Fitting a helical minibinder to a tafazzin family protein

A binder for this site on a tafazzin family protein from Spirurina has to cover exposed tryptophans and aliphatic side chains while accommodating the charged residues among them. Burying the greasy groups is favorable, but stripping water from a charge is costly unless it finds a partner. All structures and binding effects here were computed, and no design was made or assayed.

Target sequence: MSITDEFKFAWPFPKNPNLLNKFLTNFALASAFVFSKLVFAPGVNRINAVNKGTLLDAIKDRTRPLLTVANHRSVCDDPLFWAIFSFREFFSNICNYRYIMAAHDICFKTPLHTWMFSHGRGVPIIRGAGIYQKGVDFCIEKLNENRWVHVFPEGRVTSEPIRIKWGIARMVMECVNPPRILPIWIHRMTDVWPASKPYYPHFGKVLALLILLS

Starting binder: DEIVEEFVDKYEERVNKIKDLSGKERKYAKKFREILRDLMRVLVEESKMEGASDEEIRKELREEFGL

The predicted pose of the binder on its target:
């Protein structure tokens, strides 16, 4: 499959989600949250958040779009950092939880992967296809609905990764209402879940998350 | 912050080396510069609070942003 081709499977997000689709999405998000709470359960690992209230306030504010921008050091940074939220905080805001840009060639390999990641609100992105692609258009659409989009600005190669980072700028500049941009810095996630094989969680580690006031 | 601006300048130098930039791409690059500046401020601020030296901070910025 050439990198210049569009997706070879049906776009996974329906225009008008029915009640079953909404339920499956909430189930997928809730499952990811519970998994994250298990990884950071007492005695397993710790997670510390600075300015968590800022993120919660931004998530609750449906009068403007939210764009969170974070470094990406581990294969599971999102959803693992969701463990900063209490059960009440998460479930009170579950319908507002984020869409996240996800690599097509990693996250959307099979119908099962497509099902899992789409209900987890993962948006397929073809790396190397530039900033004018359906995944970026979709994120702009969701931002124009005052929803939350989560992105990682890091890349794998020099010149090509810098262009995909401009997709973030495109989202900010082309929204009808300017989004709230909230930088997030994730420290030491690779201690909890390594970026390389073998991929399994470690114990007794401390993760720090710093949310910039904007 | 002098360190943040040092690395923002490195980003601009890399952008200036890219040939065949459209006018829209130049606007996107300028907007990303501001986003990048904000991200770098967070890293520098956190690192200073942990007692990191300026050189440790520069090393972290080079590694995190490829600059």
């Amino acid at each position: 499959m050439s990198i210049t081709d569009e997706f070879k499977f049906a776009w996974p997000f329906p225009k008008n989600p029915n009640l079953l689709n909404k339920f499956l999405t909430n189930f997928a998000l809730a499952s990811a949250f519970v998994f994250s709470k298990l990884v950071f359960a007492p005695g397993v690992n710790r997670i510390n958040a600075v300015n968590k209230g800022t993120l919660l306030d931004a998530i609750k504010d449906r009068t403007r779009p939210l764009l969170t921008v974070a470094n990406h050091r581990s294969v599971c940074d999102d959803p693992l950092f969701w463990a900063i939220f209490s059960f009440r905080e998460f479930f009170s805001n579950i319908c507002n939880y984020r869409y996240i840009m996800a690599a097509h060639d990693i996250c959307f390999k099979t119908p099962l992967h497509t099902w899992m990641f789409s209900h987890g609100r993962g948006v397929p992105i073809i790396r190397g296809a530039g900033i004018y692609q359906k995944g970026v258009d979709f994120c702009i659409e969701k931002l124009n609905e005052n929803r939350w989009v989560h992105v990682f600005p890091e890349g794998r190669v020099t010149s090509e990764p810098i262009r995909i980072k401009w997709g973030i700028a495109r989202m900010v500049m082309e929204c009808v209402n300017p989004p709230r941009i909230l930088p997030i810095w994730i420290h030491r996630m690779t201690d909890v879940w390594p970026a390389s094989k073998p991929y399994y969680p470690h114990f007794g580690k401390v993760l720090a998350l710093l949310i910039l006031l904007s | 912050d002098e360190i943040v601006e040092e690395f923002v300048d490195k980003y601009e130098e890399r952008v200036n080396k890219i040939k065949d930039l459209s006018g829209k791409e130049r606007k996107y690059a300028k907007k990303f510069r501001e986003i990048l500046r904000d991200l770098m401020r967070v890293l520098v601020e956190e690192s200073k609070m942990e007692g990191a030296s300026d050189e440790e901070i520069r090393k972290e910025l080079r590694e995190e942003f490829g600059l």

The binder had three helices and 67 residues, so every higher residue number below belongs to the target. Each round was built on and compared with the template, the best design up to that point.

The run began with D38I, which left predicted affinity about the same. Asp38, in the binder's second helix, had only grazed Pro183 and Leu212. Isoleucine settled against the proline, a reasonable nonpolar match, but the mutation was not kept.

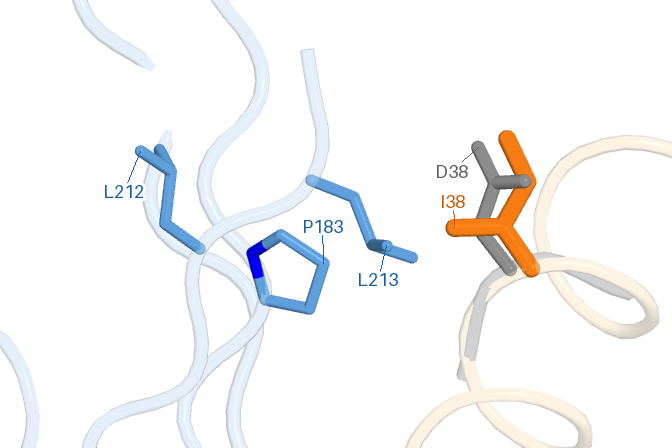
D38I near target Pro183, Leu212 and Leu213, with the old side chain gray, the new one orange and target residues blue. Only one of the repeated predictions is pictured each time, with dashes for its possible hydrogen bonds; the description keeps to bonds found in a majority of the models.

D38L was likewise predicted to be neutral. Leucine also reached Pro183, and binder Arg14 gained a hydrogen bond to the Val157 backbone. With neither hydrophobic replacement paying off, Asp38 stayed.

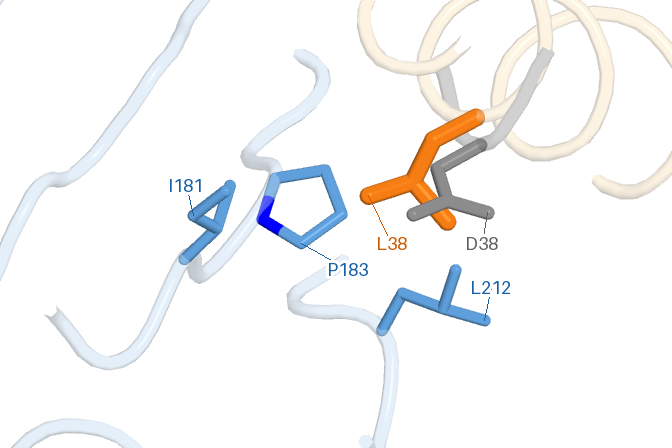
D38L beside target Ile181, Pro183 and Leu212.

The predicted effect of F32L, also in the second helix, was negligible. Phe32 had lain against Pro153, Lys165, Trp166 and Ile168, whereas leucine reached only Lys165 and Trp166. New contacts elsewhere, including binder Ile35 with Val172, may have compensated.

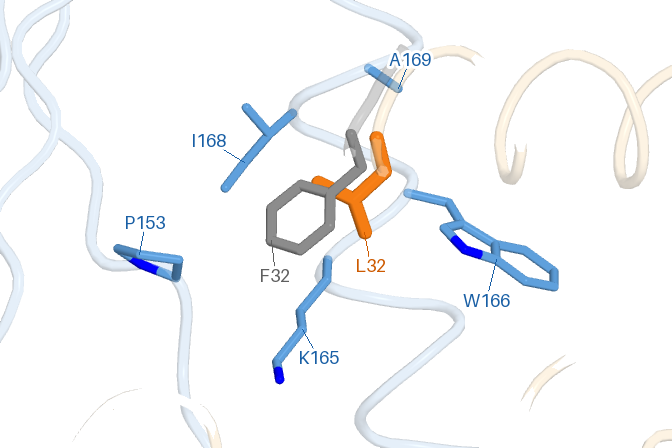
F32L among target Pro153, Lys165, Trp166, Ile168 and Ala169.

With V42I, predicted affinity again held level. Further along that helix, Val42 already met Trp185 and Leu212. The extra carbon added Pro183, without evident benefit.

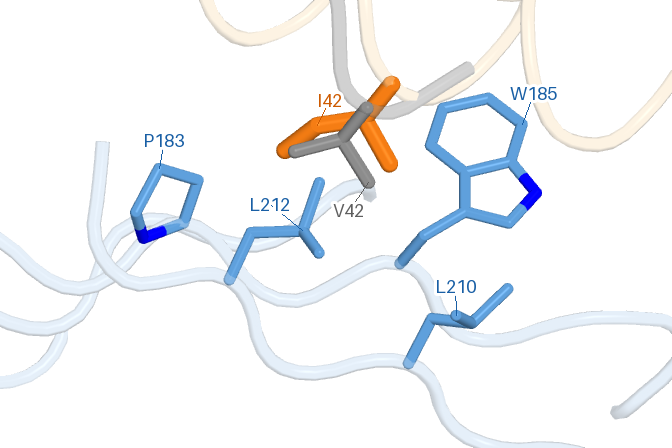
V42I with target Pro183, Trp185, Leu210 and Leu212.

L21A was expected to hurt. Leu21, in the loop between the first two helices, had rested on Trp166, and the alanine variant could not be placed reliably on the target. The long side chain probably helped shield the indole ring, which a methyl group could not do.

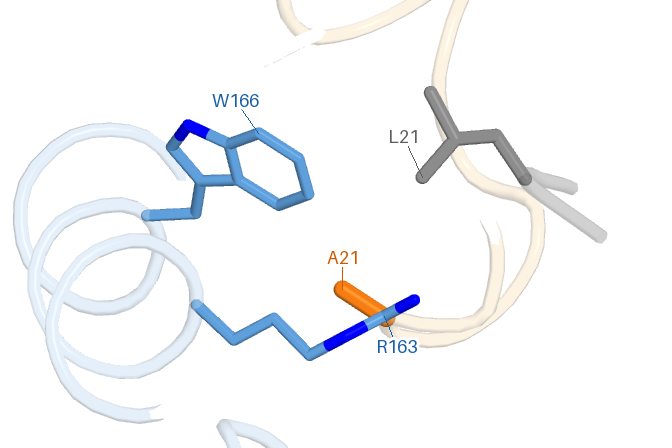
L21A, overlaid on the earlier pose, near target Arg163 and Trp166.

R14E, in the first helix, made little predicted difference. Arginine had brushed Ile162 and glutamate brushed Val157, suggesting a position too peripheral for its charge to matter.

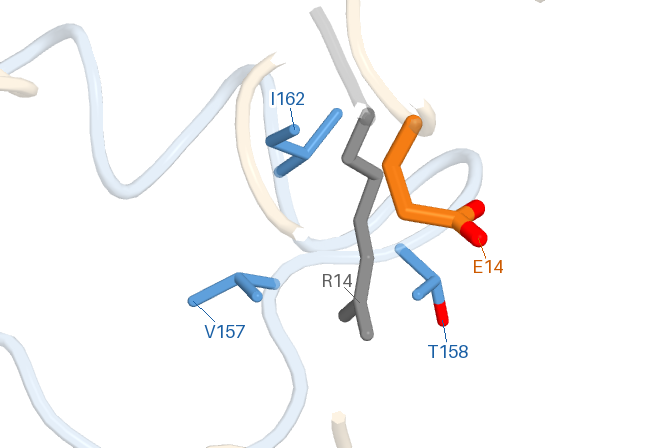
R14E near target Val157, Thr158 and Ile162.

Y11M also left predicted affinity essentially unchanged. Tyr11, in the first helix, had touched Ile162 and hydrogen-bonded to Trp166. Methionine met Met173 instead, but the binder sat in a different pose, so the tie said little about the tyrosine's value in the original one. The template retained Tyr11.

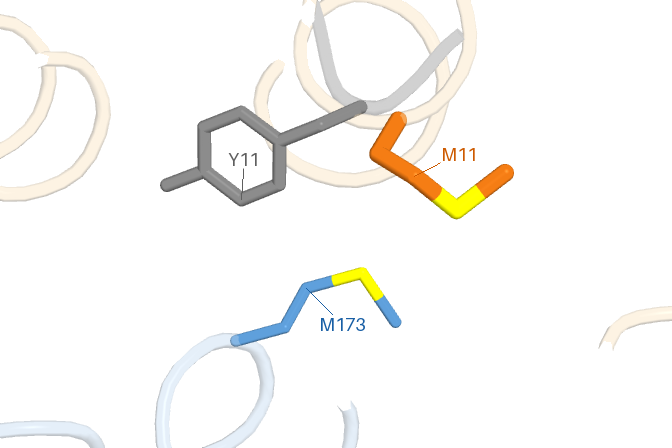
Y11M near target Met173, with the old binder overlaid on the new pose.

Predicted affinity increased with E46S, which became the template. Glu46, late in the second helix, had leaned on Leu210 without a polar partner. Serine kept that contact and nestled against His187, forming a hydrogen bond to it. A small, neutral hydroxyl plausibly suited this spot better than an unpaired carboxylate.

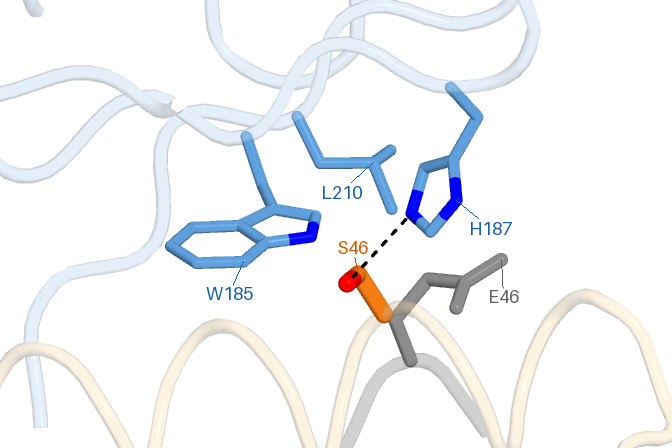
E46S with target Trp185, His187 and Leu210.

K27L had a neutral predicted effect. From the start of the second helix, lysine and leucine alike only skimmed Met173, leaving little surface for a greasier residue to bury.

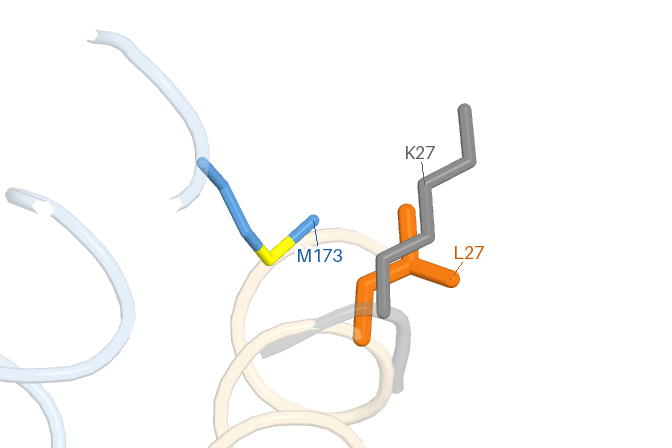
K27L beside target Met173.

L39I was expected neither to help nor to hurt. Leu39, midway along the second helix, contacted Val69, Pro153 and Pro183. Its isomer lost Pro153 but held the other two, so this nonpolar patch seemed to accept either shape. Leucine remained.

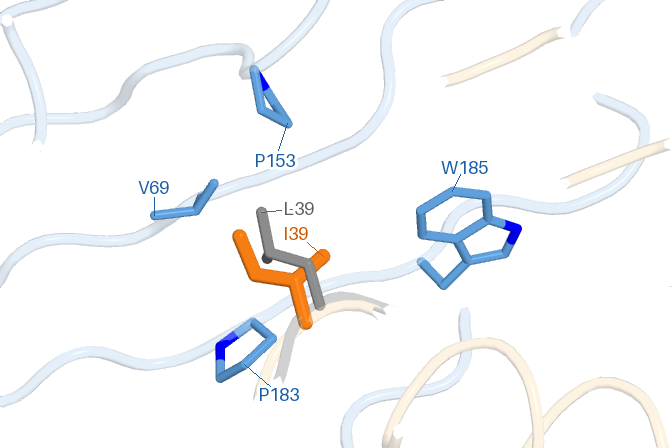
L39I among target Val69, Pro153, Pro183 and Trp185.

For E25S, predicted affinity decreased sharply. Glu25, at the head of the second helix, had formed a salt bridge with Arg163 while lying against Trp166. With serine, no dependable binding mode emerged. Unlike Glu46, this glutamate had a charged partner, and serine presumably lacked both the charge and the reach to stand in for it.

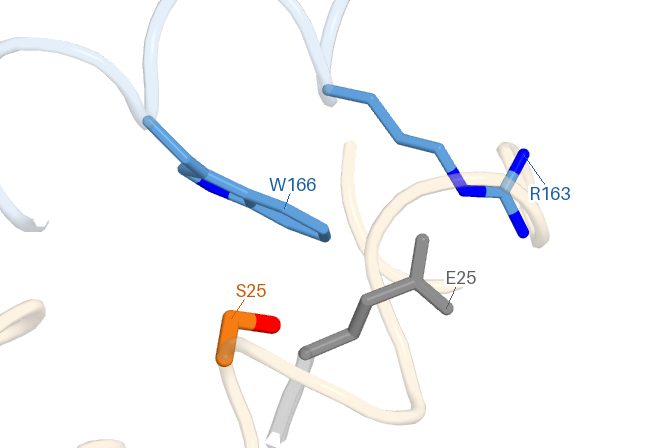
E25S, overlaid on the earlier pose, near target Arg163 and Trp166.

The next round combined A29S and E50T in the second helix, and the predicted effect was negative. Ala29 had sat against Trp166, and Glu50 had paired with Arg188. The pose shifted, and neither replacement kept a persistent target contact. A hydroxyl beside the indole or the lost salt bridge could have been responsible.

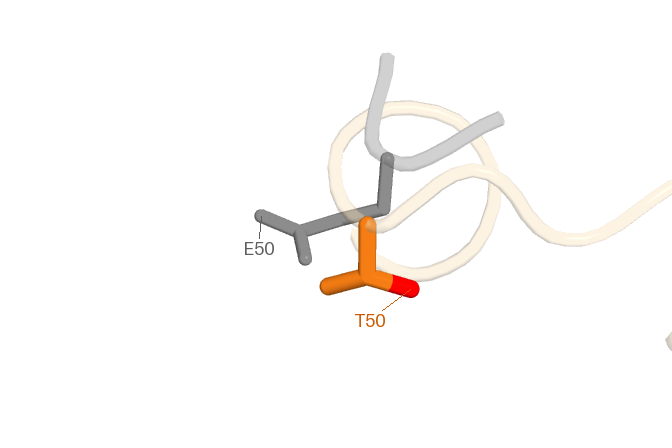
E50T, with the old binder overlaid on the new pose and no target residue close enough to draw.

A29L with E45D was expected to hurt badly. The variant had no well-defined position on the target. Glu45, in the same helix, had scarcely reached Leu212, so leucine crowding Trp166 where alanine had fitted was the likelier cause, though neither mutation was tried alone.

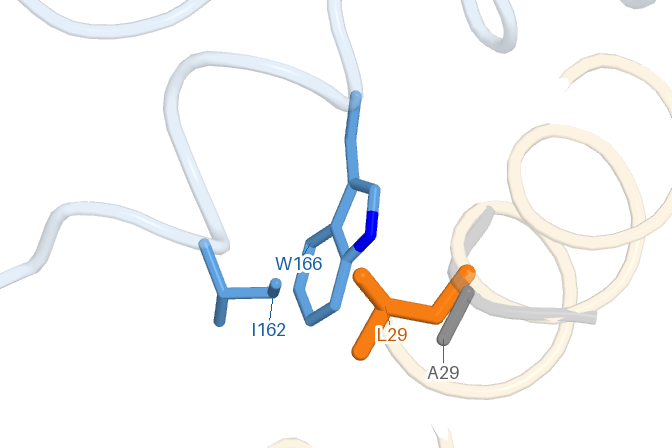
A29L, overlaid on the earlier pose, near target Ile162 and Trp166.

Together, F32Y and E60A left predicted affinity where it was. Tyrosine preserved the phenylalanine's contacts with Lys165 and Trp166. In the third helix, alanine gave up only Glu60's glancing approach to Arg73. Neither was adopted.

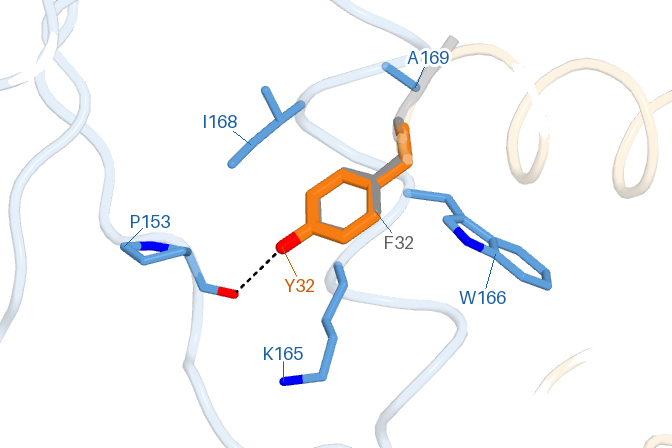
F32Y among target Pro153, Lys165, Trp166, Ile168 and Ala169.

The pair R41A and F65V had no appreciable predicted effect. Arg41, in the second helix, had made no lasting contact, and alanine just reached Leu213. In the third helix, Phe65 had covered Pro153 and Trp185, whereas Val65 made backbone hydrogen bonds to Gly155 and Val157. These, with new contacts elsewhere, perhaps offset the missing ring.

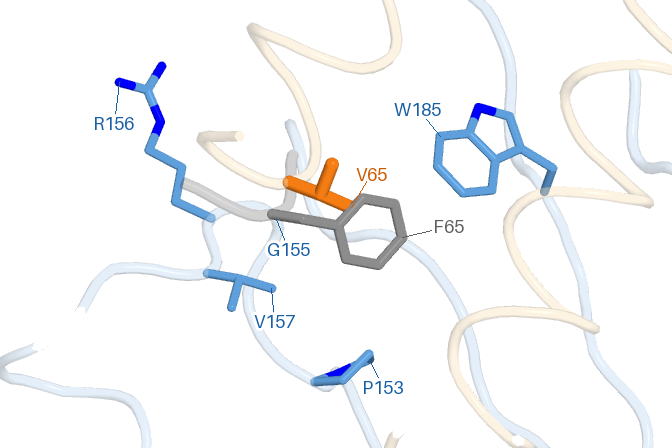
F65V with target Pro153, Gly155, Arg156, Val157 and Trp185.

E64T was expected to help, and it joined Ser46 in the template. Glu64, in the third helix, had touched Trp185 and formed a salt bridge with Arg73. Threonine gave up the bridge, kept Trp185 and met Asn71, while binder Leu39 gained a backbone hydrogen bond to Trp185. A compact, uncharged side chain may have allowed better seating, worth more than the ion pair.

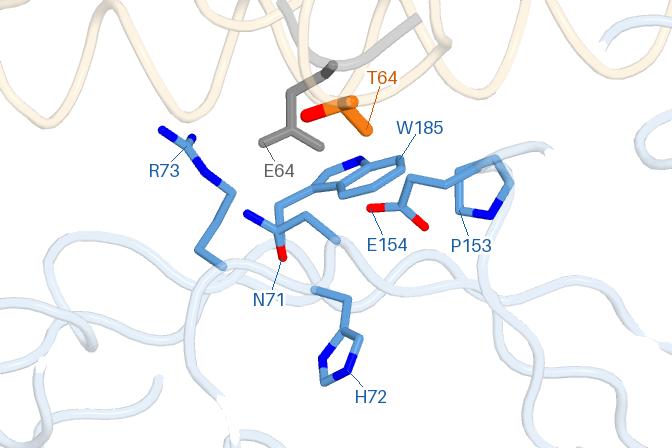
E64T among target Asn71, His72, Arg73, Pro153, Glu154 and Trp185.

The predicted effect of L43G with E60M was positive, and both were carried forward. In the second helix, Leu43 had pressed against Trp185, whereas glycine only skirted it and His187. Glu60, which by now bonded to Asn71 and Arg73, gave way to a methionine lying on Trp185. Glycine may have opened room for the flexible, nonpolar methionine to cover the ring, but their contributions could not be separated.

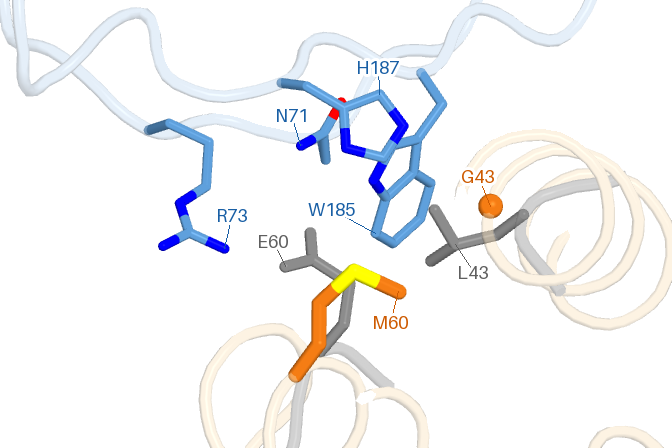
E60M and L43G with target Asn71, Arg73, Trp185 and His187.

Revisited on this template, R14E again left predicted affinity about level. Arginine made marginal contact with Ile162, and glutamate with Ile162 and Val157, so the position still seemed indifferent to charge. Arg14 stayed.

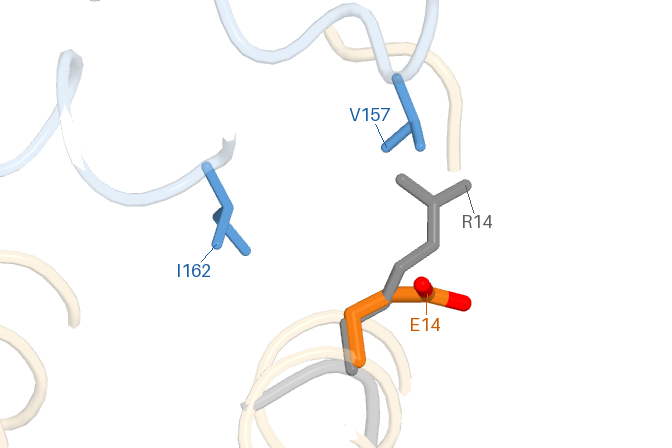
R14E near target Val157 and Ile162.

The best design carried L43G, E46S, E60M and E64T. Its predicted affinity was far higher than the starting binder's, and its interface was modelled with confidence.

Final binder: DEIVEEFVDKYEERVNKIKDLSGKERKYAKKFREILRDLMRVGVESSKMEGASDEEIRKMLRETFGL

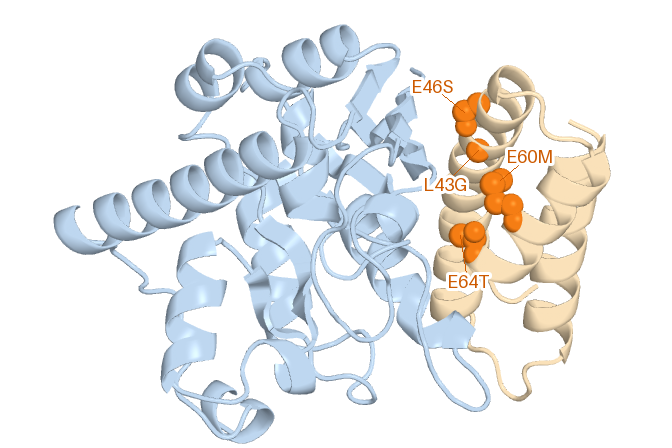
The final complex, with the target pale blue, the binder pale orange and side chains that differ from the start as orange spheres.

The predictions favored a binder that enclosed both target tryptophans. Around Trp166 lay binder Tyr11, Val15, Ile18, Leu21, Glu25, Tyr28, Ala29 and Phe32. The strongest preferences were for a sizeable hydrophobic residue at 21 and a glutamate at 25 to pair with Arg163. Position 29 appeared best left small and nonpolar, on the evidence of double mutations only, while 32 accepted aromatic or aliphatic side chains. Tyr28, never varied, spanned Ile131 and Met173 and hydrogen-bonded to Tyr132 and Glu174.

Around Trp185, the predictions favored nonpolar cover from binder Leu39, Met60, Leu61 and Phe65, with glycine at 43 accompanying the methionine. Small hydroxyl residues suited 46 and 64, where they hydrogen-bonded to His187 and Arg73 in the final model, and Glu50 paired with Arg188. The changes to avoid were trimming Leu21 or Glu25 and, probably, enlarging Ala29. Extra hydrophobicity at 27, 38 or 42 brought no predicted gain, and salt bridges had to be judged individually, since the one at 25 appeared important while those at 60 and 64 were dispensable.